# Tuning a minibinder against the peroxide operon regulator

On the peroxide operon regulator of *Paenibacillus*, a 64-residue minibinder covers a mostly helical patch of surface. Small side chains and exposed tyrosines offer places to pack, with polar and charged groups around them.

Target sequence: MGSGVQHALEQLKTTGVRITPQRHAILTYLMEAMNHPTADDIYKALEPKFPSMSVATVYNNLKMFMEAGMVRELTYGDNSSRFDANVSDHYHVICQQCGKIEDFSYPALHDVEHRAEQATGFKINGLRMELYGVCKCCGENAE

Starting binder: NSYNMTKAELREAIRKALIALVEGNVKLAMELVDEASKQGDEEFQEIMMELWPEYKEEYKRRHQ

Folding the sequences together gives this model.
């Protein structure tokens, strides 16, 4: 857990970006949070420690992290983007009743990528998969 | 490029971005932030931190 944050900081440093306390805190929050926060969630969580930091600053840093390949933006039916520091091939399962998002760990879908390359002639360099359903809580309550 | 902005122009650009953010126009706000941040990261952050208190309470009120 701590080694993941240190690795991400080292990767960010190789891009020439200076590591400020605010950037460190935003990245640490994202890497330790498993709930896919919005920019507003991050702002509210960090505001007590950084009262001068605006929500616009949070957005700007998230954009910088995305450009560095360390954070990805998740969009689902709501009006707010969510952010995920885990850019490995983890997939998302979304409850259609309550909007809960869970991570689903699974090996990279190389067979899918390969088949798409065969069918289209494209060189495939990325994949996003989202699964939709009903979470355990919502399913149990429907009983 | 935004390198040609004076400090006064940069401050006004950031103010416009904060107004857009308070009003909920996130797309416009982020376009304006992106243009302003190209002037230089340190100067952008300093001005943003100076201006944010003027907008903070209205932002919180509208986005609660």
């Amino acid at each position: 857990m701590g080694s993941g944050v240190q690795h991400a900081l080292e990767q960010l440093k190789t891009t020439g970006v200076r590591i400020t306390p605010q950037r460190h805190a935003i990245l640490t929050y994202l890497m330790e949070a498993m709930n896919h926060p919005t920019a507003d969630d991050i702002y509210k969580a960090l505001e007590p420690k950084f009262p001068s930091m605006s929500v616009a600053t949070v957005y700007n840093n998230l954009k910088m992290f995305m450009e560095a390949g360390m954070v990805r933006e998740l969009t689902y039916g709501d009006n707010s983007s969510r952010f995920d520091a885990n850019v490995s091939d983890h997939y998302h399962v979304i409850c259609q009743q309550c909007g809960k998002i869970e991570d689903f760990s699974y090996p990279a879908l190389h067979d899918v990528e390969h088949r798409a390359e065969q069918a289209t002639g494209f060189k495939i360099n990325g994949l996003r998969m989202e699964l939709y359903g009903v979470c355990k809580c919502c399913g149990e309550n429907a009983e | 490029n935004s390198y040609n902005m004076t400090k006064a122009e940069l401050r006004e650009a950031i103010r416009k971005a904060l107004i857009a953010l308070v009003e909920g126009n996130v797309k416009l706000a982020m376009e304006l932030v992106d243009e302003a941040s190209k002037q230089g990261d340190e100067e952008f952050q300093e001005i943003m931190m100076e201006l944010w208190p003027e907008y903070k309470e209205e932002y919180k009120r509208r986005h609660q």

The starting binder sets W52 and M48, from its third helix, against the target's S54 to A56 stretch, while its second helix covers target Y59, N60 and K63. All structures and outcomes here are computed predictions, not laboratory measurements. Each mutant is built from and compared with the baseline, the best design so far.

## 1. I19E

I19E is expected to leave affinity about the same, so the baseline stays. Neither isoleucine nor glutamate at this first-helix position keeps contact with the target, which probably explains why the new charge is tolerated.

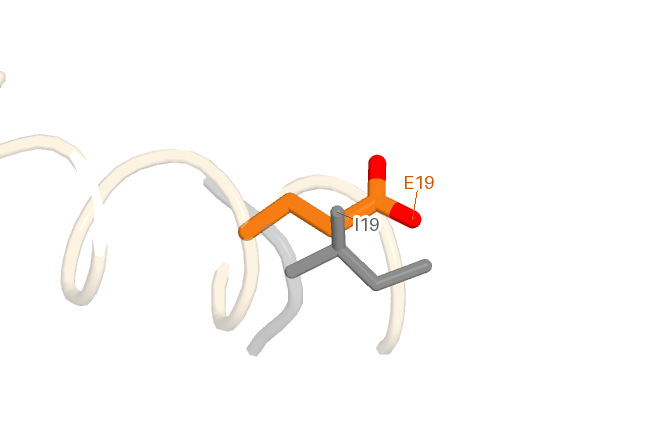
Binder mutation I19E, old side chain gray and new one orange, with no target residues (blue in these close-ups) near enough to draw. The close-ups each come from a single predicted structure, whose polar contacts are dashed; the description keeps to bonds found in a majority of the models.

## 2. L18W + D34Q

L18W + D34Q is expected to reduce affinity and is dropped. Binder L18 only grazes target A56, while binder D34 rests against target K63, near the like-charged E67. The mutant has no reliable binding pose. Tryptophan may be too bulky, or the lost charge may matter.

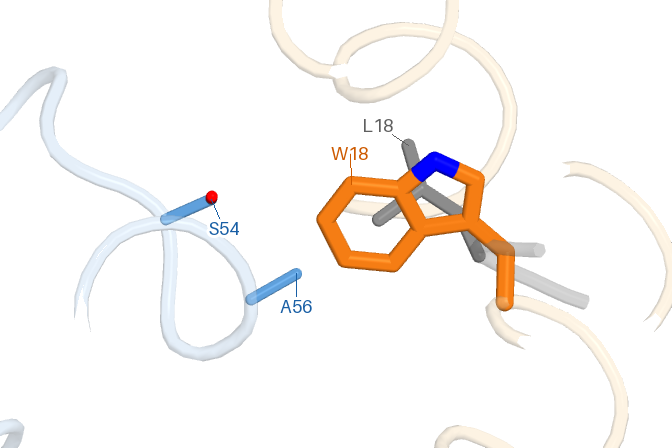
Binder mutation L18W beside target S54 and A56.

## 3. D41E + M49E

With D41E + M49E, affinity is expected to rise, and both join the baseline. Binder E41 keeps the aspartate's salt bridge to target R23, with a longer reach. Binder M49 lay against target S52, whereas E49 lightly brushes S52 and Q22. Glutamates may suit this polar edge, though neither third-helix mutation can be credited alone.

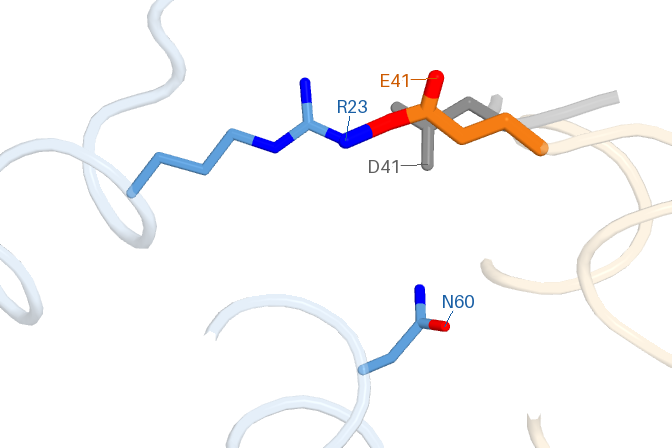
Binder mutation D41E with target R23 and N60.

## 4. V26E + D34V + Y59F + K60L

A large loss of affinity is predicted for V26E + D34V + Y59F + K60L. In the baseline, binder V26 leans on target Y59, binder D34 and K60 form salt bridges with target K63 and E47, and the binder's own Y59 hydrogen-bonds to target D40. The mutations put charge into a hydrophobic contact and remove those polar groups. Any of this could explain why the mutant cannot be placed with confidence.

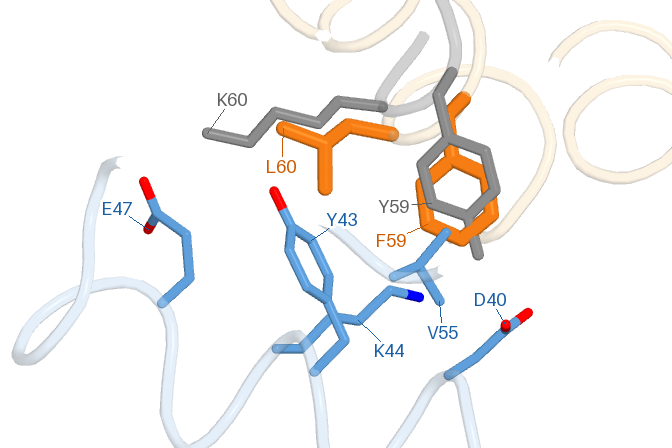
Binder mutations Y59F and K60L among target D40, Y43, K44, E47 and V55.

## 5. E49R + W52Y

E49R + W52Y is expected to reduce affinity sharply. Binder W52 spreads across target Y43, S54 and V55, an area that tyrosine's smaller ring may cover poorly. E49R also reverses the charge beside target Q22 and S52. The pose becomes uncertain, and the baseline stands.

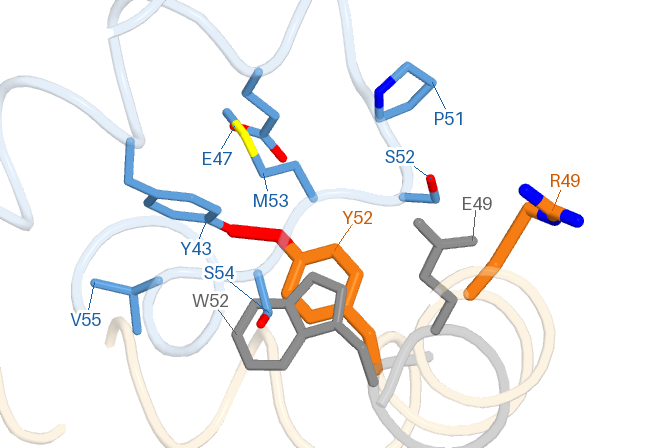
Binder mutations W52Y and E49R near target Y43, E47 and P51 through V55.

## 6. L21F + E41D + F44Y + W52S

Predicted affinity falls steeply with L21F + E41D + F44Y + W52S, and no dependable pose emerges. The mutations enlarge binder L21, beside target V55, A56 and Y59, and binder F44, beside target N60, while restoring the starting partner for target R23. Trading the broad tryptophan ring for a small serine is a likely cause, but it is not tested separately.

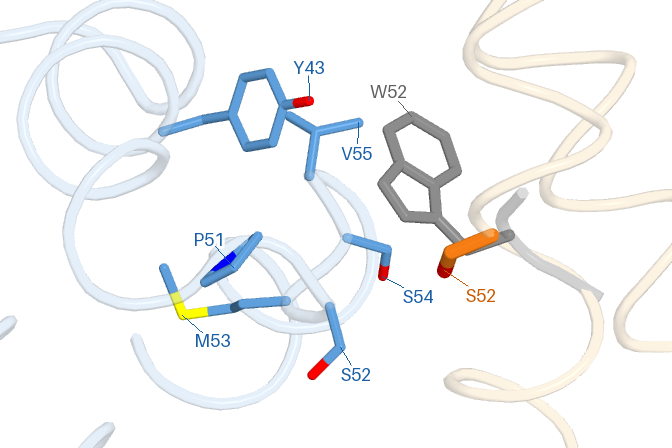
Binder mutation W52S, overlaid on the baseline pose, with target Y43 and P51 through V55.

## 7. D34A + E49K

D34A + E49K is expected to weaken binding. Alanine cannot keep binder D34's salt bridge to target K63, and lysine reverses the charge near target Q22 and S52. The mutant's placement is unclear, but losing acids plausibly makes it a poorer match for a surface bearing R18, R23 and K63.

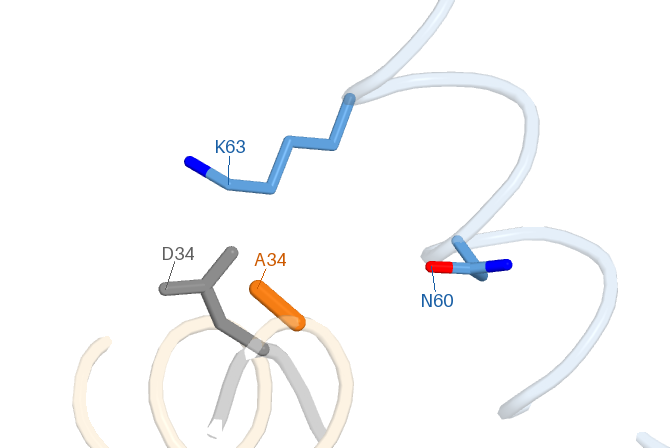
Binder mutation D34A next to target N60 and K63.

## 8. M30D + Q45D

For M30D + Q45D, the expectation is much lower affinity. Binder M30 lies against target Y59, while binder Q45 skims target Q22 and T57. Short, charged aspartate is a poor substitute for methionine against an aromatic ring, which may be why the mutant finds no settled pose.

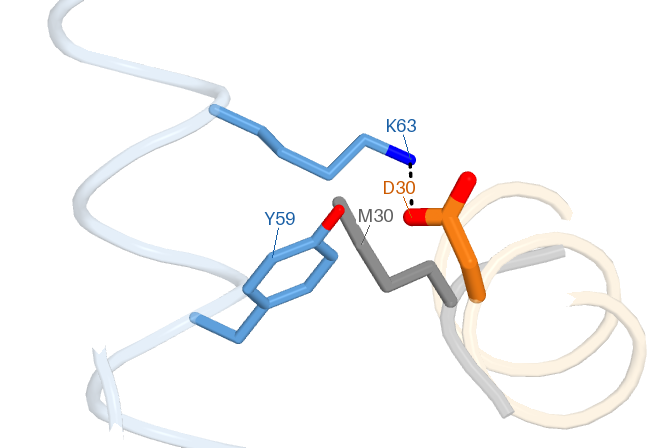
Binder mutation M30D with target Y59 and K63.

## 9. H63F

H63F is expected to enhance affinity and becomes the baseline. Both residues make a backbone hydrogen bond to target K44. Elsewhere, binder M30 replaces L21 against target A56, and binder D34 loses its packing against target K63. The gain belongs to this single mutation, but the contacts do not clearly explain it.

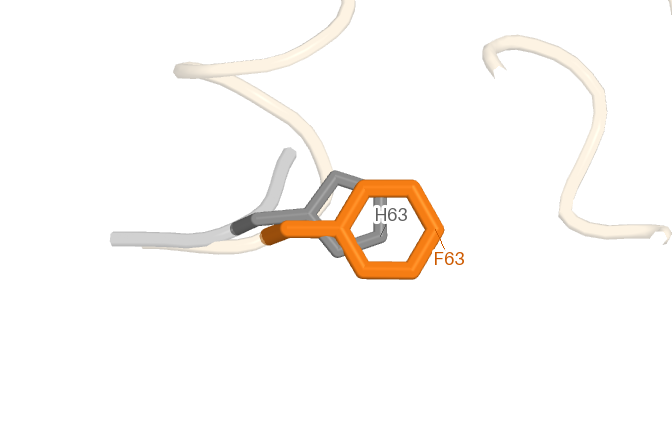
Binder mutation H63F, with no target residue close enough to draw.

## 10. L21K + E41Q + E49I + K60R

L21K + E41Q + E49I + K60R is predicted to cut affinity heavily, leaving the pose unresolved. Binder E41 loses the charge that pairs with target R23, and binder E49 loses the group now hydrogen-bonding to target Q22. L21K adds charge near hydrophobic target V55, while K60R keeps a positive partner for target E47. Removing acids may again contribute.

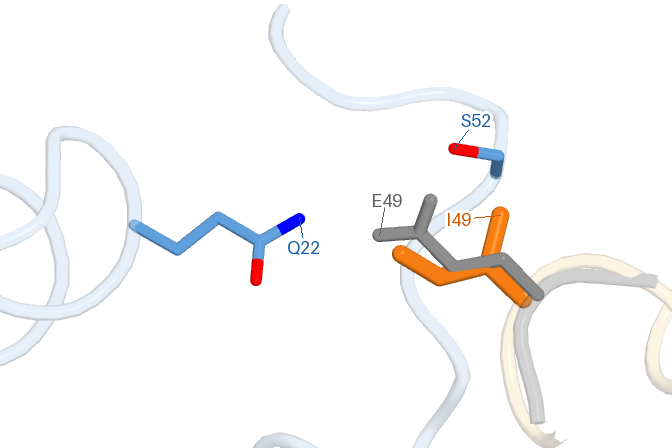
Binder mutation E49I, overlaid on the baseline pose, with target Q22 and S52.

## 11. E57D

Little change in affinity is expected from E57D, and it is not adopted. Neither acid consistently reaches the target. Binder K60 picks up packing against target Y43, without evident benefit.

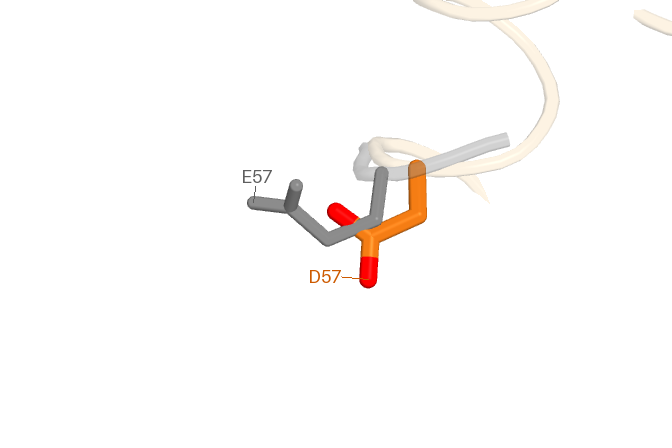
Binder mutation E57D, with no target residue within drawing range.

## 12. K60Q + F63E

K60Q + F63E leaves predicted affinity roughly level, so the baseline holds. Binder position 60 swaps its salt bridge with target E47 for a hydrogen bond to target Y43. Binder position 63 gives up its backbone bond to target K44 and sits against target D40, despite their like charges. Binder D34 regains packing with target K63, while binder M30 leaves target A56. These trades may cancel, and the bridge from position 60 appears replaceable.

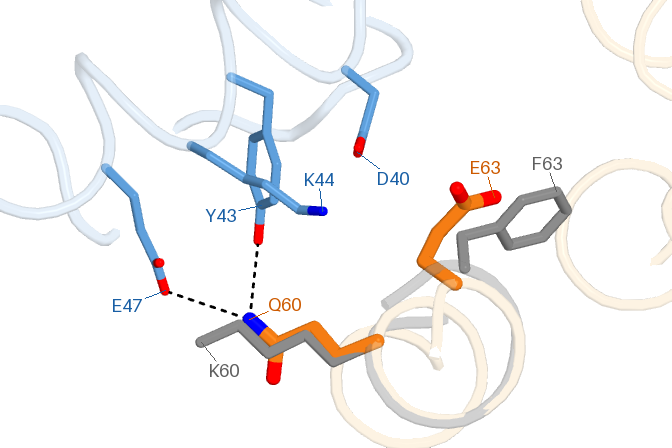
Binder mutations K60Q and F63E with target D40, Y43, K44 and E47.

## 13. A29M + L32Y + F44Y + E57D

Enhanced affinity is expected for A29M + L32Y + F44Y + E57D, and all four carry forward. Binder A29 had no lasting contact, but the longer M29 reaches target A56 and Y59. Binder Y32 and D57 stay off the target, and Y44 meets target N60 more lightly than phenylalanine did.

Elsewhere, binder M30 trades target A56 for K63, binder K60 settles against target Y43, and binder Q64 hydrogen-bonds to target D40. Methionine's added hydrophobic packing is an appealing explanation, though its effect is not isolated.

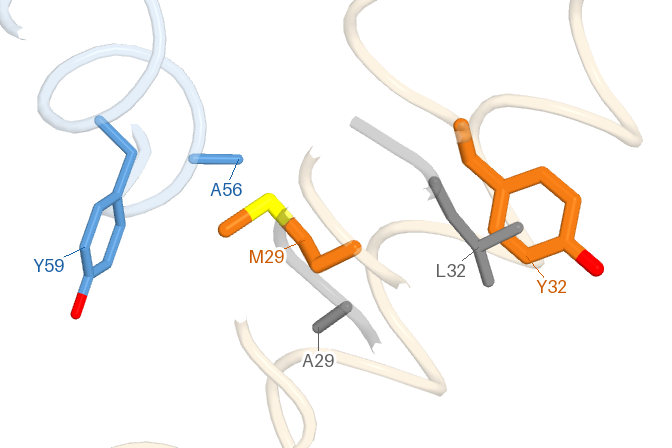
Binder mutations A29M and L32Y with target A56 and Y59.

## 14. V26A + M29F

V26A + M29F is expected to reduce affinity greatly. Binder V26 and M29 both press against target Y59, with M29 also covering target A56. Alanine may leave a gap, and a rigid ring may not fit where flexible methionine does. Without a trustworthy pose, both remain guesses.

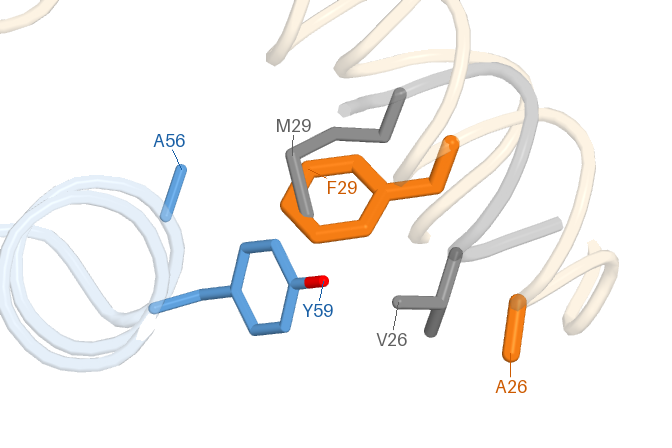
Binder mutations M29F and V26A beside target A56 and Y59.

## 15. Y59I

On its own, Y59I brings a large drop in predicted affinity. The binder's tyrosine hydrogen-bonds to target D40 and nestles against target D40, Y43 and V55. Isoleucine has neither ring nor hydroxyl, and the mutant lacks a convincing pose. Hydrophobicity alone seems insufficient here.

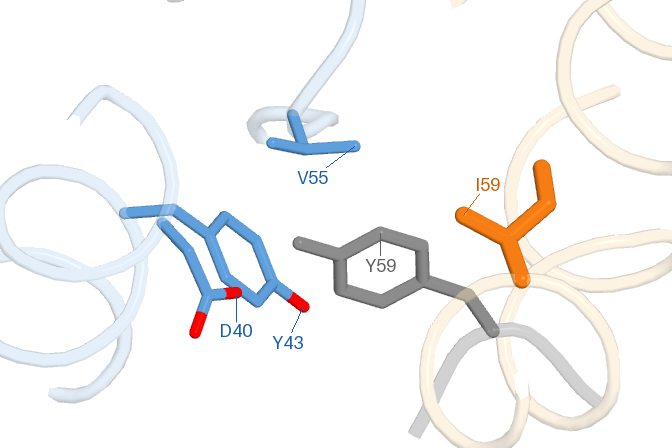
Binder mutation Y59I with target D40, Y43 and V55.

## 16. V33I + Y44F + W52R + K56I

Much weaker binding is expected from V33I + Y44F + W52R + K56I. Binder W52 now hydrogen-bonds to target Y43 and the M53 backbone, on top of its packing. Binder V33 and, lightly, Y44 meet target N60, while binder K56 grazes target Y43, E47 and P51. Replacing the indole with charged arginine is the leading suspect, although the mutant's pose is too uncertain to confirm it.

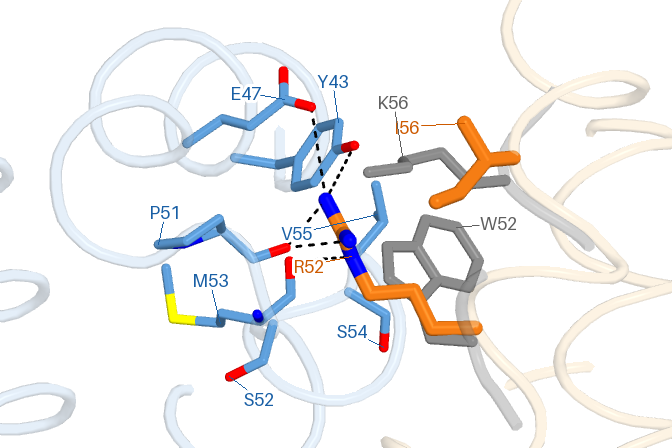
Binder mutations W52R and K56I near target Y43, E47 and P51 through V55.

## 17. S37V + E43K

S37V + E43K is expected to enhance affinity, and both enter the baseline. Binder V37 brushes target N60 as serine did, and binder position 43 remains out of contact. The new interaction is a hydrogen bond from binder Y44 to target T57. The mutations may act indirectly, by adjusting how the binder's helices sit.

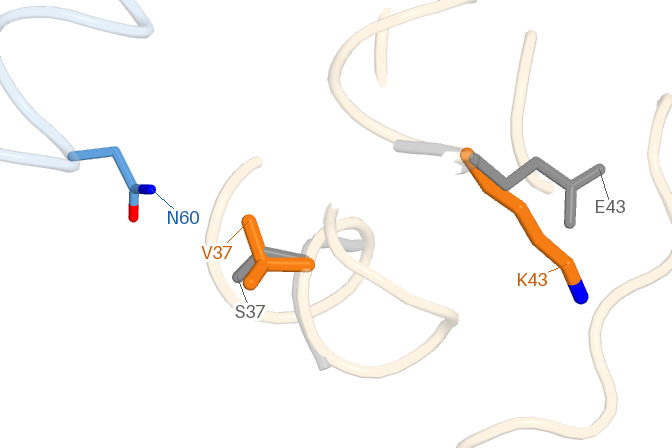
Binder mutations S37V and E43K with target N60.

## 18. D34V + V37Y + Y44L + Y59L

D34V + V37Y + Y44L + Y59L is predicted to reduce affinity severely and is discarded. It removes the groups that bond to target K63, T57 and D40, and adds bulk near target N60. No clear pose remains. Losing the binder's Y59 could be enough, judging by Y59I.

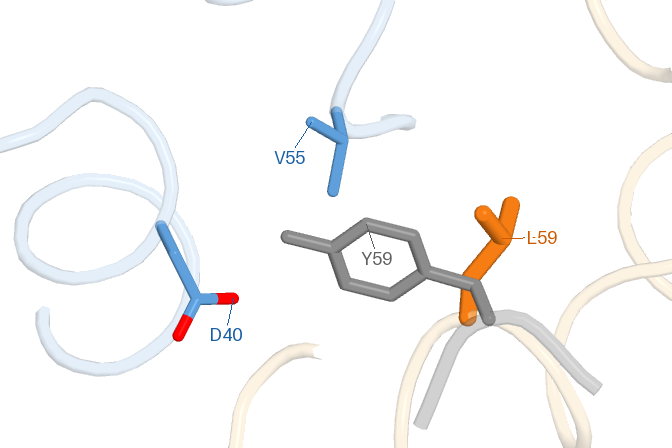
Binder mutation Y59L, overlaid on the baseline pose, with target D40 and V55.

## The final design

Mutant 17 is the best overall, with much higher expected affinity than the start. It carries A29M + L32Y + S37V + D41E + E43K + F44Y + M49E + E57D + H63F.

Final binder: NSYNMTKAELREAIRKALIALVEGNVKLMMEYVDEAVKQGEEKYQEIMEELWPEYKDEYKRRFQ

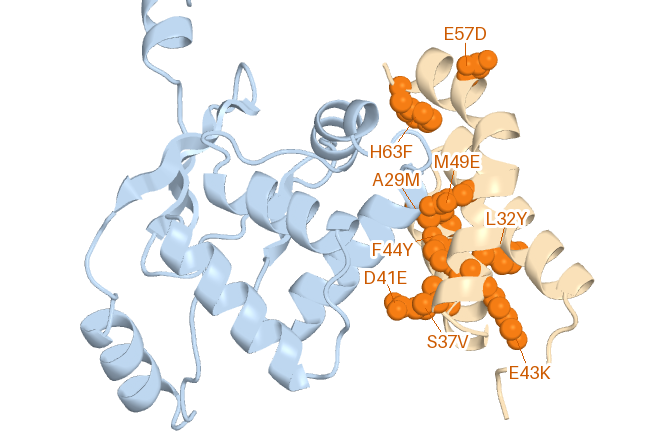
The final complex, with the target pale blue, the binder pale orange and side chains that differ from the start as orange spheres.

## What this target wants

The predictions favor aromatic anchors on the binder's third helix: tryptophan at 52 over target Y43, S54 and V55, and tyrosine at 59 against target V55 and D40. The tyrosine has the cleaner evidence, since W52 changes only alongside other residues. On the second helix, they favor nonaromatic hydrophobic side chains, with binder V26, M29, M30 and V33 covering target A56, Y59 and N60. Binder L21 and M48 complete the packing around target V55 and A56.

Around this core, the favored design matches polar partners. Binder D34 and E41 offer acids to target K63 and R23, binder E49 sits by target S52, and binder Y44 and Q64 hydrogen-bond to target T57 and D40. Binder K60 pairs with target E47, though glutamine is tolerated there alongside F63E. At binder position 63, phenylalanine is preferred to histidine for no clear reason.

The predictions disfavor replacing either aromatic anchor, putting charge into the hydrophobic contacts, or stripping the acids that face the target's basic residues. Most of those warnings come from combined mutations, so they are firmer as patterns than as rules for single positions.